Biochemist: The target is the ubiquinol-cytochrome c reductase iron-sulfur subunit from Flavobacteriaceae.

Target sequence: MLRVSKGEFQQVKGEKQIERDFVVIQSHSMRYPIGIFKTQNSDYLASLMQCTHRGCELNIGGGIFNCPCHGSEFDPSGRVLEGLAEENLKSFEITADNENIYVHVS

Starting nanobody, numbered sequentially rather than by an antibody scheme: QVQLVESGGGPVEAGGSLRLSCAASGRNLDRYGFAWFRQAPGKEREFLSVLWIRTGKISIADSVKGRFTMSRDPAKITVYLQMNGLKPEDTAVYYCAATTQAVVLGTTSDKQFDDWGQGTQVTVSS

Modelled complex:
């Protein structure tokens, strides 16, 4: 499991706290980053940022995953939207306590 | 776990430079990410930079980009923070931290780090 503080979804800018809808994490054990979106219901969606077309590393922009190589797009749950990819992203189960989420990598 | 010892702090005049060192000791050091944080009086810890040993990837906070750089000595697992163009607002205690957990790319919370040094004081006079 990879531990991620829930505080990572909140930024302090001056005196305000500003939430961000996603984080991109890296760990020793993973070759590709993991993108984690926070939903309206405070659920979390974790996907491996490896494009299912040819394995390019994805980025996040416009609220979705984007592949810079051939233009594949994936929604926050990792579902294919556009492009040459035909398979959804690998997803990970998330559990949580009051302070942290835990990404179950397997 | 890893033991961390910061050094290289001290007084410096505005516009000057300092190089901070963080000596790491312990087992499996290649599995760690190392970060620099600072804490000015009355403020929360501020993320400055992180280096992931296995990949060599480095992230630097926008507030210090262009003035601060992070590097390492691969022979001894010592990480460095080179600080140039120092300003009075850079006055703080500077901390080295380490983790085997996830780090957030771009910026990351001090709560992701489990091992901390005691800190080294940097004081920038005008």

Structural biologist: All structures and binding outcomes here are computed predictions, with no experiments behind them.

Biochemist: Where does the binder's K57R variant land relative to the starting design?

Structural biologist: On par, by prediction. In CDR2, K57 only grazes target Q26 and E57, whereas arginine forms a salt bridge with that glutamate. The new pairing brings no evident benefit, so the starting design remains the current lead.

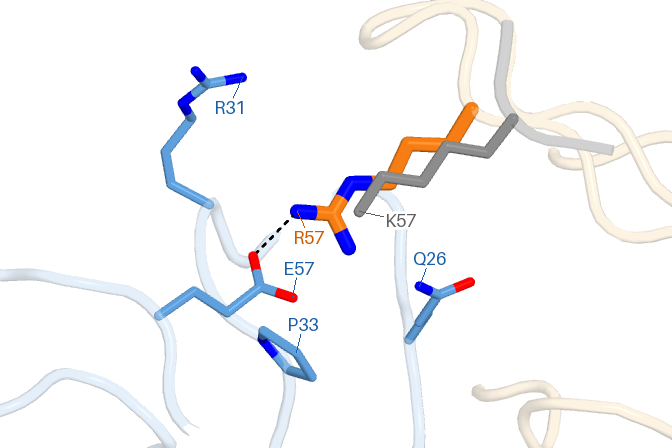
K57R beside target Q26 and E57, with the old side chain gray, the new one orange and target residues blue. Each close-up shows one of several predicted models, with close polar atoms joined by dashes; the text counts only contacts that most of the models share.

Biochemist: Is binding impaired by K111R?

Structural biologist: No, it's predicted to be preserved. This CDR3 residue hydrogen-bonds to target R3 through its backbone, which arginine does too. The lead keeps K111.

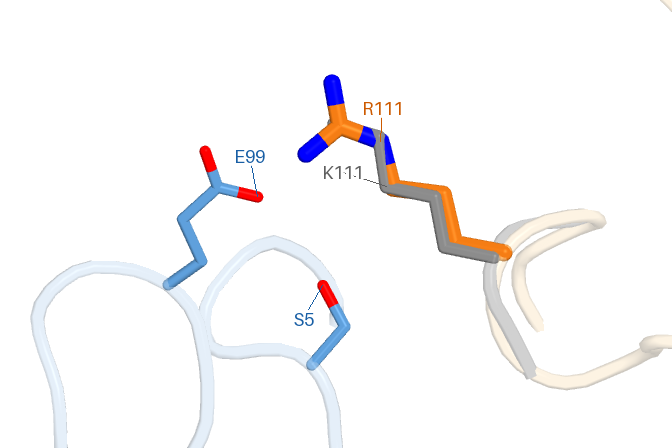
K111R with target S5 and E99.

Biochemist: Tell me whether R31K, L105A and S109P together raise binding.

Structural biologist: They don't; predicted binding drops sharply. In the lead, R31 in CDR1 rests against target H28. In CDR3, L105 pairs backbones with target V24 and contacts V24 and Q26, while S109's backbone bonds to target E8. Alanine removes bulk and proline lacks a backbone NH, so either might hurt, but the variant can't be placed reliably.

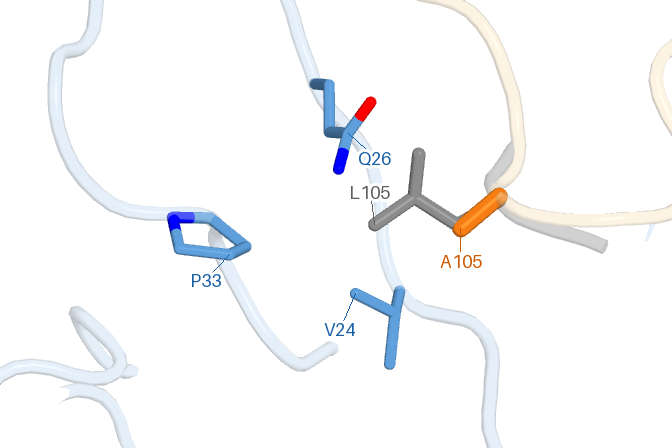
L105A with target V24, Q26 and P33.

Biochemist: Suppose V104M is present. Is this a poorer binder?

Structural biologist: Yes, a poorer one in the predictions. V104, in CDR3, nestles against target E8 and V23. The methionine variant has no dependable binding geometry; perhaps a long, flexible chain fits less well than compact valine.

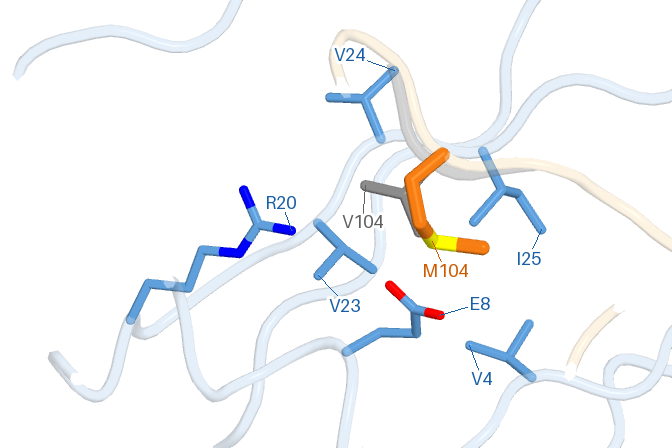
V104M with target E8, V23 and I25.

Biochemist: Would D30R, V104Y and D114Q make the binder better?

Structural biologist: Probably not; it looks far worse, and its modelled position is uncertain. D30 in CDR1 only brushes target H28, but D114 in CDR3 has a salt bridge to target R3 that neutral glutamine cannot make. Tyrosine may also crowd valine's spot. The blame can't be apportioned.

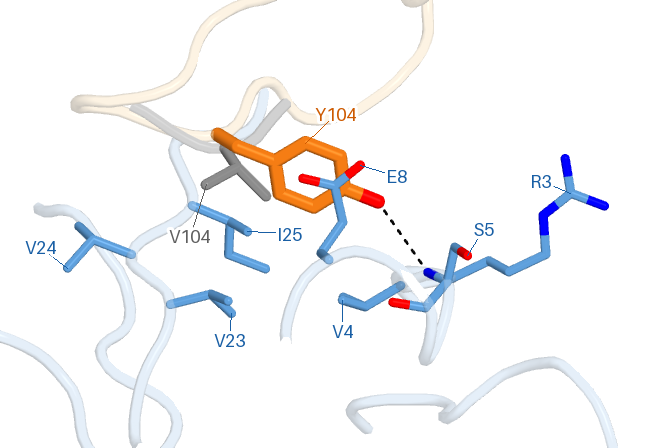
V104Y with target V4, E8 and V23.

Biochemist: Does binding rise after R31S and Q112N?

Structural biologist: No, predicted binding falls. Q112, in CDR3, bonds to the backbone of target R3 and S5 and lies against V4. Shorter asparagine may not reach, and serine may lose the contact with target H28, though no trustworthy structure supports either idea.

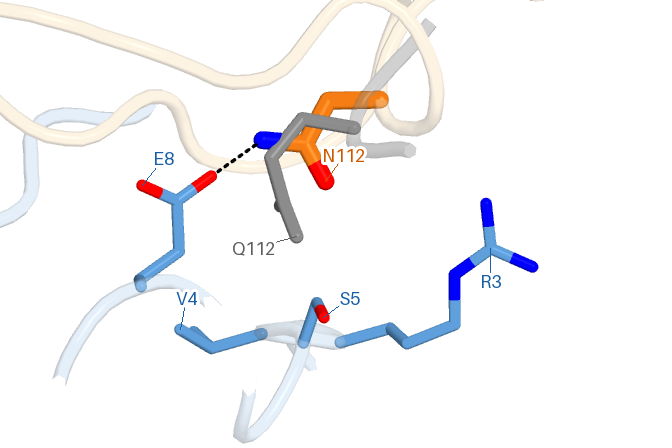
Q112N with target R3, V4 and S5.

Biochemist: Where does the variant with D30N, S109A and K111D land?

Structural biologist: Below the current lead, as computed, and without a clear docking position. D30 hardly engages target H28, and S109 and K111 bond to target E8 and R3 through their backbones, so the old contacts don't readily explain the loss.

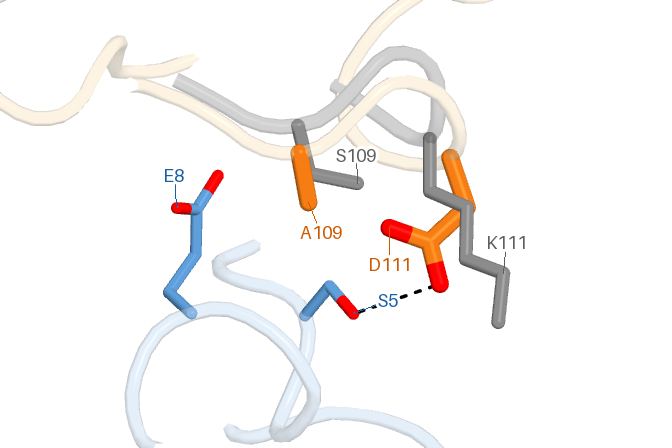
K111D and S109A with target S5 and E8.

Biochemist: Is binding impaired by R31E with Q101G?

Structural biologist: Not at all; it's predicted to be enhanced. E31 stays against target H28 and adds a hydrogen bond from its own backbone. In CDR3, Q101 gives up its packing and hydrogen bond with target R3, leaving glycine lightly touching target Q26 and S27. Glycine's flexibility may help the loop settle, but neither substitution is isolated. Both enter the current lead.

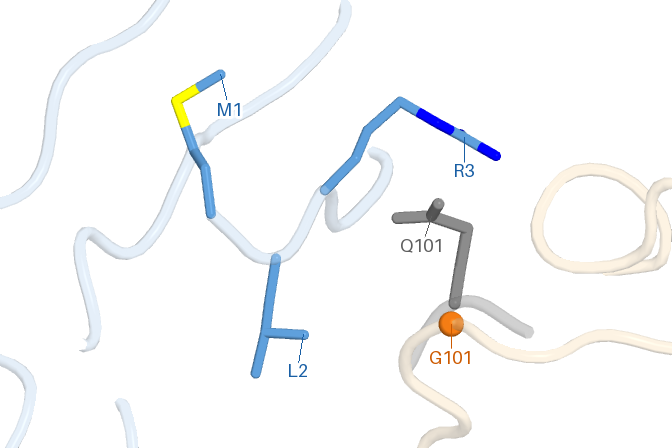
Q101G with target M1, L2 and R3.

Biochemist: Tell me whether R54T, V104W and S109N raise binding.

Structural biologist: They don't; they lower predicted binding greatly. R54 in CDR2 only skims target H28, while V104 and S109 both meet target E8. Tryptophan may be too large there, but the variant has no reliable placement to check that against.

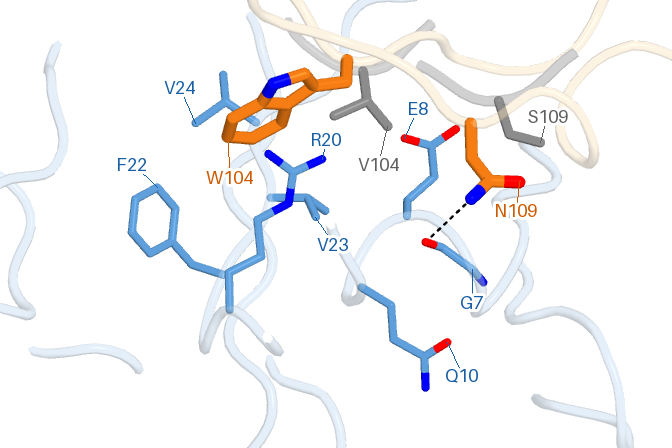
V104W and S109N with target E8, R20 and V23.

Biochemist: Suppose the lead carries A102K, V104A and T107S. Is it poorer?

Structural biologist: Yes, it's expected to be much poorer, and its docking is unresolved. In the lead's CDR3, A102 sits against target I25, and T107 grazes target E8 and R20. Lysine may put a charge against a nonpolar surface, and alanine may underfill valine's place.

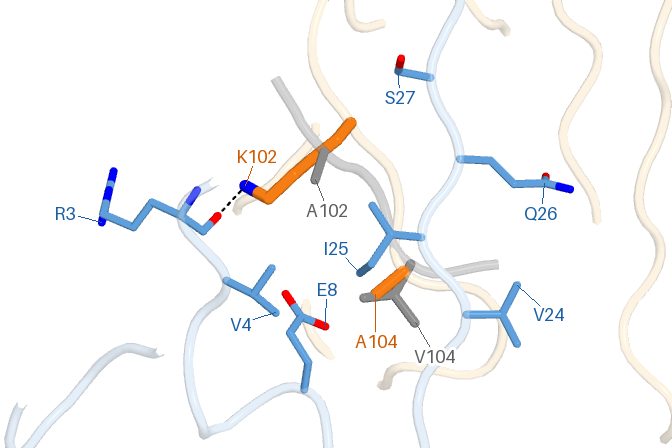
A102K and V104A with target E8, V24 and I25.

Biochemist: Would Y32D with S109K make the binder better?

Structural biologist: Probably not; the prediction is far worse. CDR1 position 32 makes no lasting target contact either way. K109 loses the backbone bond to target E8, and T108's bond to E8 goes too, along with E31's to target H28 and V104's contact with target V23. New links from K57 to target E57 and T107 to target R20 apparently don't compensate.

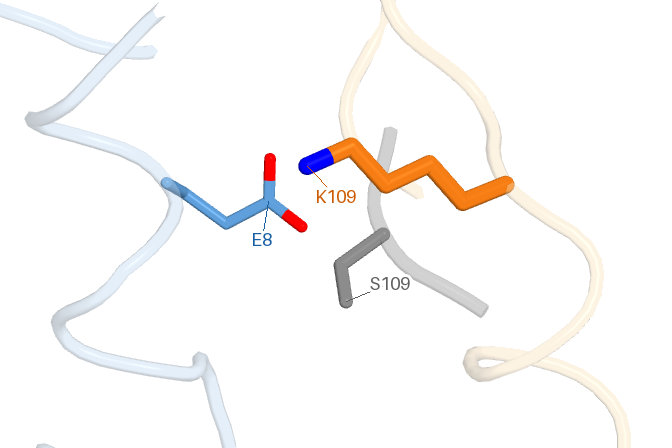
S109K with target E8.

Biochemist: Does binding rise after A102V, V103I and T108P?

Structural biologist: No, modelled binding falls steeply. V102 touches target L2 and S27 as well as I25, I103 retains valine's backbone pairing with target Q26, and K57 bridges to target E57. But proline loses T108's bond to target E8, and the backbone bonds from S109, K111 and E31 to target E8, R3 and H28, respectively, vanish. Proline may distort CDR3, though this step doesn't isolate it.

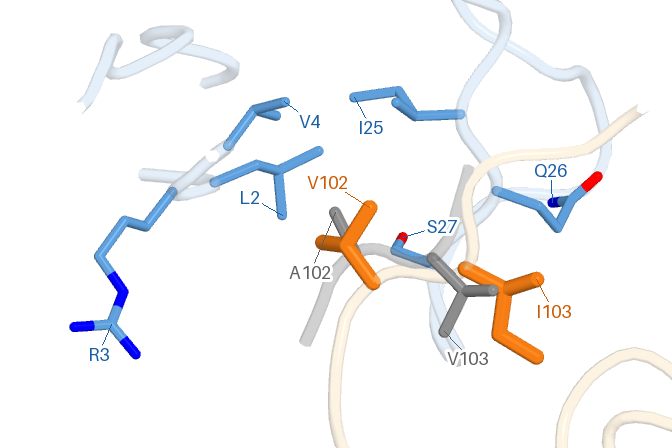
A102V and V103I with target L2, I25, Q26 and S27.

Biochemist: Where does V103N alone land?

Structural biologist: Far below the current lead, by prediction. The backbone pairing with target Q26 survives, but E31 loses its bond to target H28, and W52 its contact with target S27. A small polar amide here may unsettle neighbouring loops.

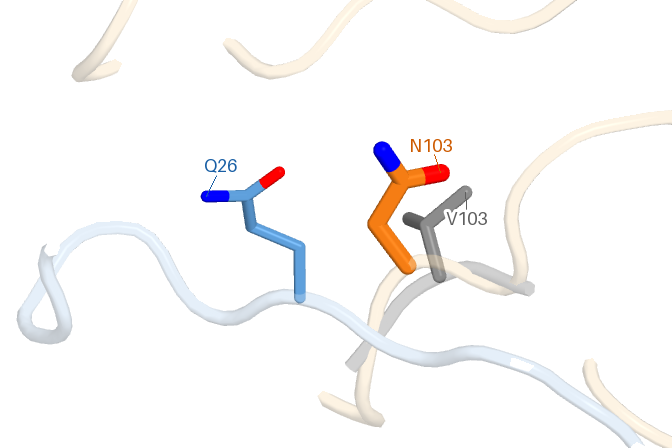
V103N with target Q26.

Biochemist: Is binding impaired by W52S, T100Y and V103L?

Structural biologist: Not at all; predicted binding improves, and all three are carried forward. In CDR2, W52's packing against target S27 and H28 gives way to a serine hydrogen bond with target Q26. In CDR3, Y100 loses threonine's faint contact with target S27 and H28, while L103 keeps the backbone pairing. Q112 gains a backbone bond to target R3, although E31's bond to target H28 disappears, as do A102's and V104's contacts with target I25 and V23. That mixed exchange doesn't clearly explain the gain.

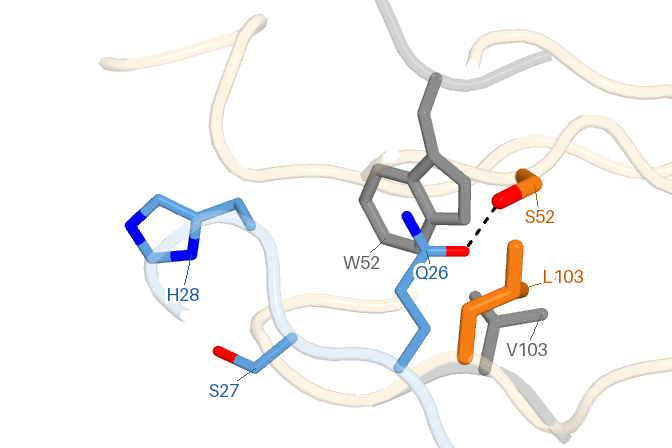
V103L and W52S with target Q26, S27 and H28.

Biochemist: Tell me whether L103Y with D114I raises binding.

Structural biologist: It doesn't; computed binding is flat, so the lead stands. Y103 keeps the backbone bond to target Q26 and adds packing, while I114 trades the salt bridge for packing against target R3. S109 gains contact with target G7, but L105 loses its bond to target V24. These changes may cancel.

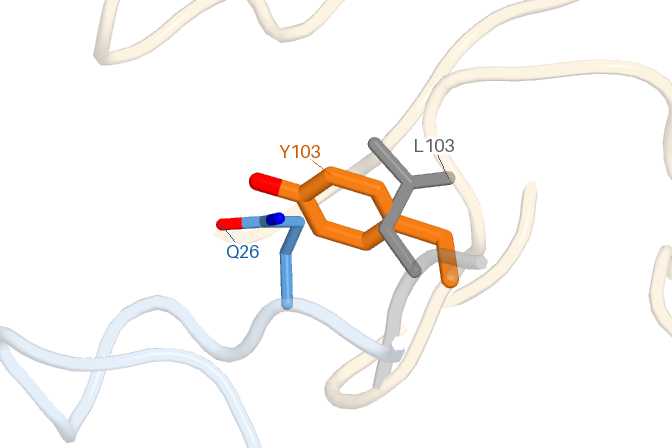
L103Y with target Q26.

Biochemist: Suppose L103V is present. Is the binder poorer?

Structural biologist: No, it's predicted to be better, and becomes the current lead. The backbone bond to target Q26 persists, while T55 and K57 in CDR2 now press against Q26, with K57 also hydrogen-bonding to it. Smaller valine may let them approach. This reversal suggests that the earlier gain comes from W52S, T100Y or both.

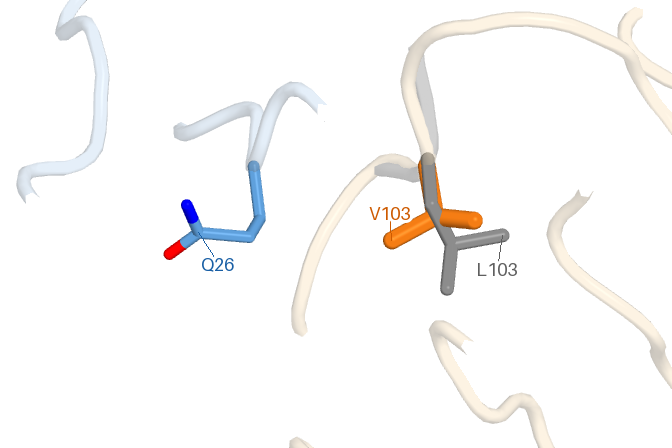
L103V with target Q26.

Biochemist: Which design is best overall?

Structural biologist: That one, carrying R31E, W52S, T100Y and Q101G. It is predicted to bind far better than the start, with a confidently modelled interface.

Final sequence: QVQLVESGGGPVEAGGSLRLSCAASGRNLDEYGFAWFRQAPGKEREFLSVLSIRTGKISIADSVKGRFTMSRDPAKITVYLQMNGLKPEDTAVYYCAATYGAVVLGTTSDKQFDDWGQGTQVTVSS

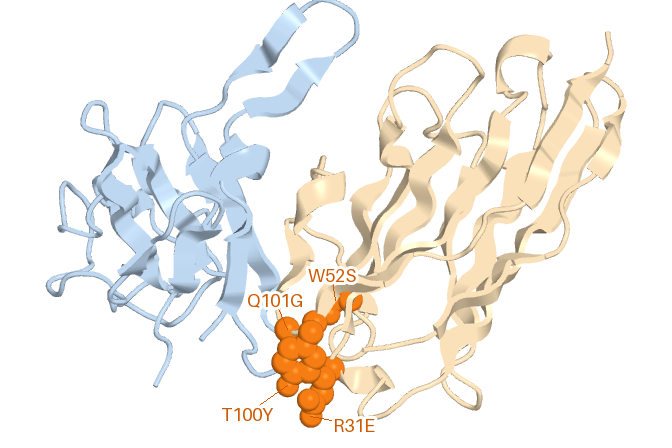
The final complex, with the target pale blue, the binder pale orange and side chains that differ from the start as orange spheres.

Biochemist: What does this target want from a binder?

Structural biologist: The predictions favor a CDR3 that pairs its backbone along the target, with G101, V103 and L105 meeting target H28, Q26 and V24. They favor modest nonpolar side chains there: alanine at 102, valine at 103 and 104, and leucine at 105. Polar anchors complete the loop, with T108 and S109 holding target E8, Q112 bonding to target R3 and S5, and acidic D114 pairing with R3, though that salt bridge appears replaceable. From the other loops, E31 and R54 cover target H28, while T55 and K57 meet target Q26.

The clearest things to avoid are asparagine at binder position 103 and methionine at 104. Aromatics or alanine at 104, proline at 108 and replacements of S109 also fare badly, but appear only in combinations. Extra contacts alone don't ensure better predicted binding, especially when the hydrogen bonds to target E8 are lost.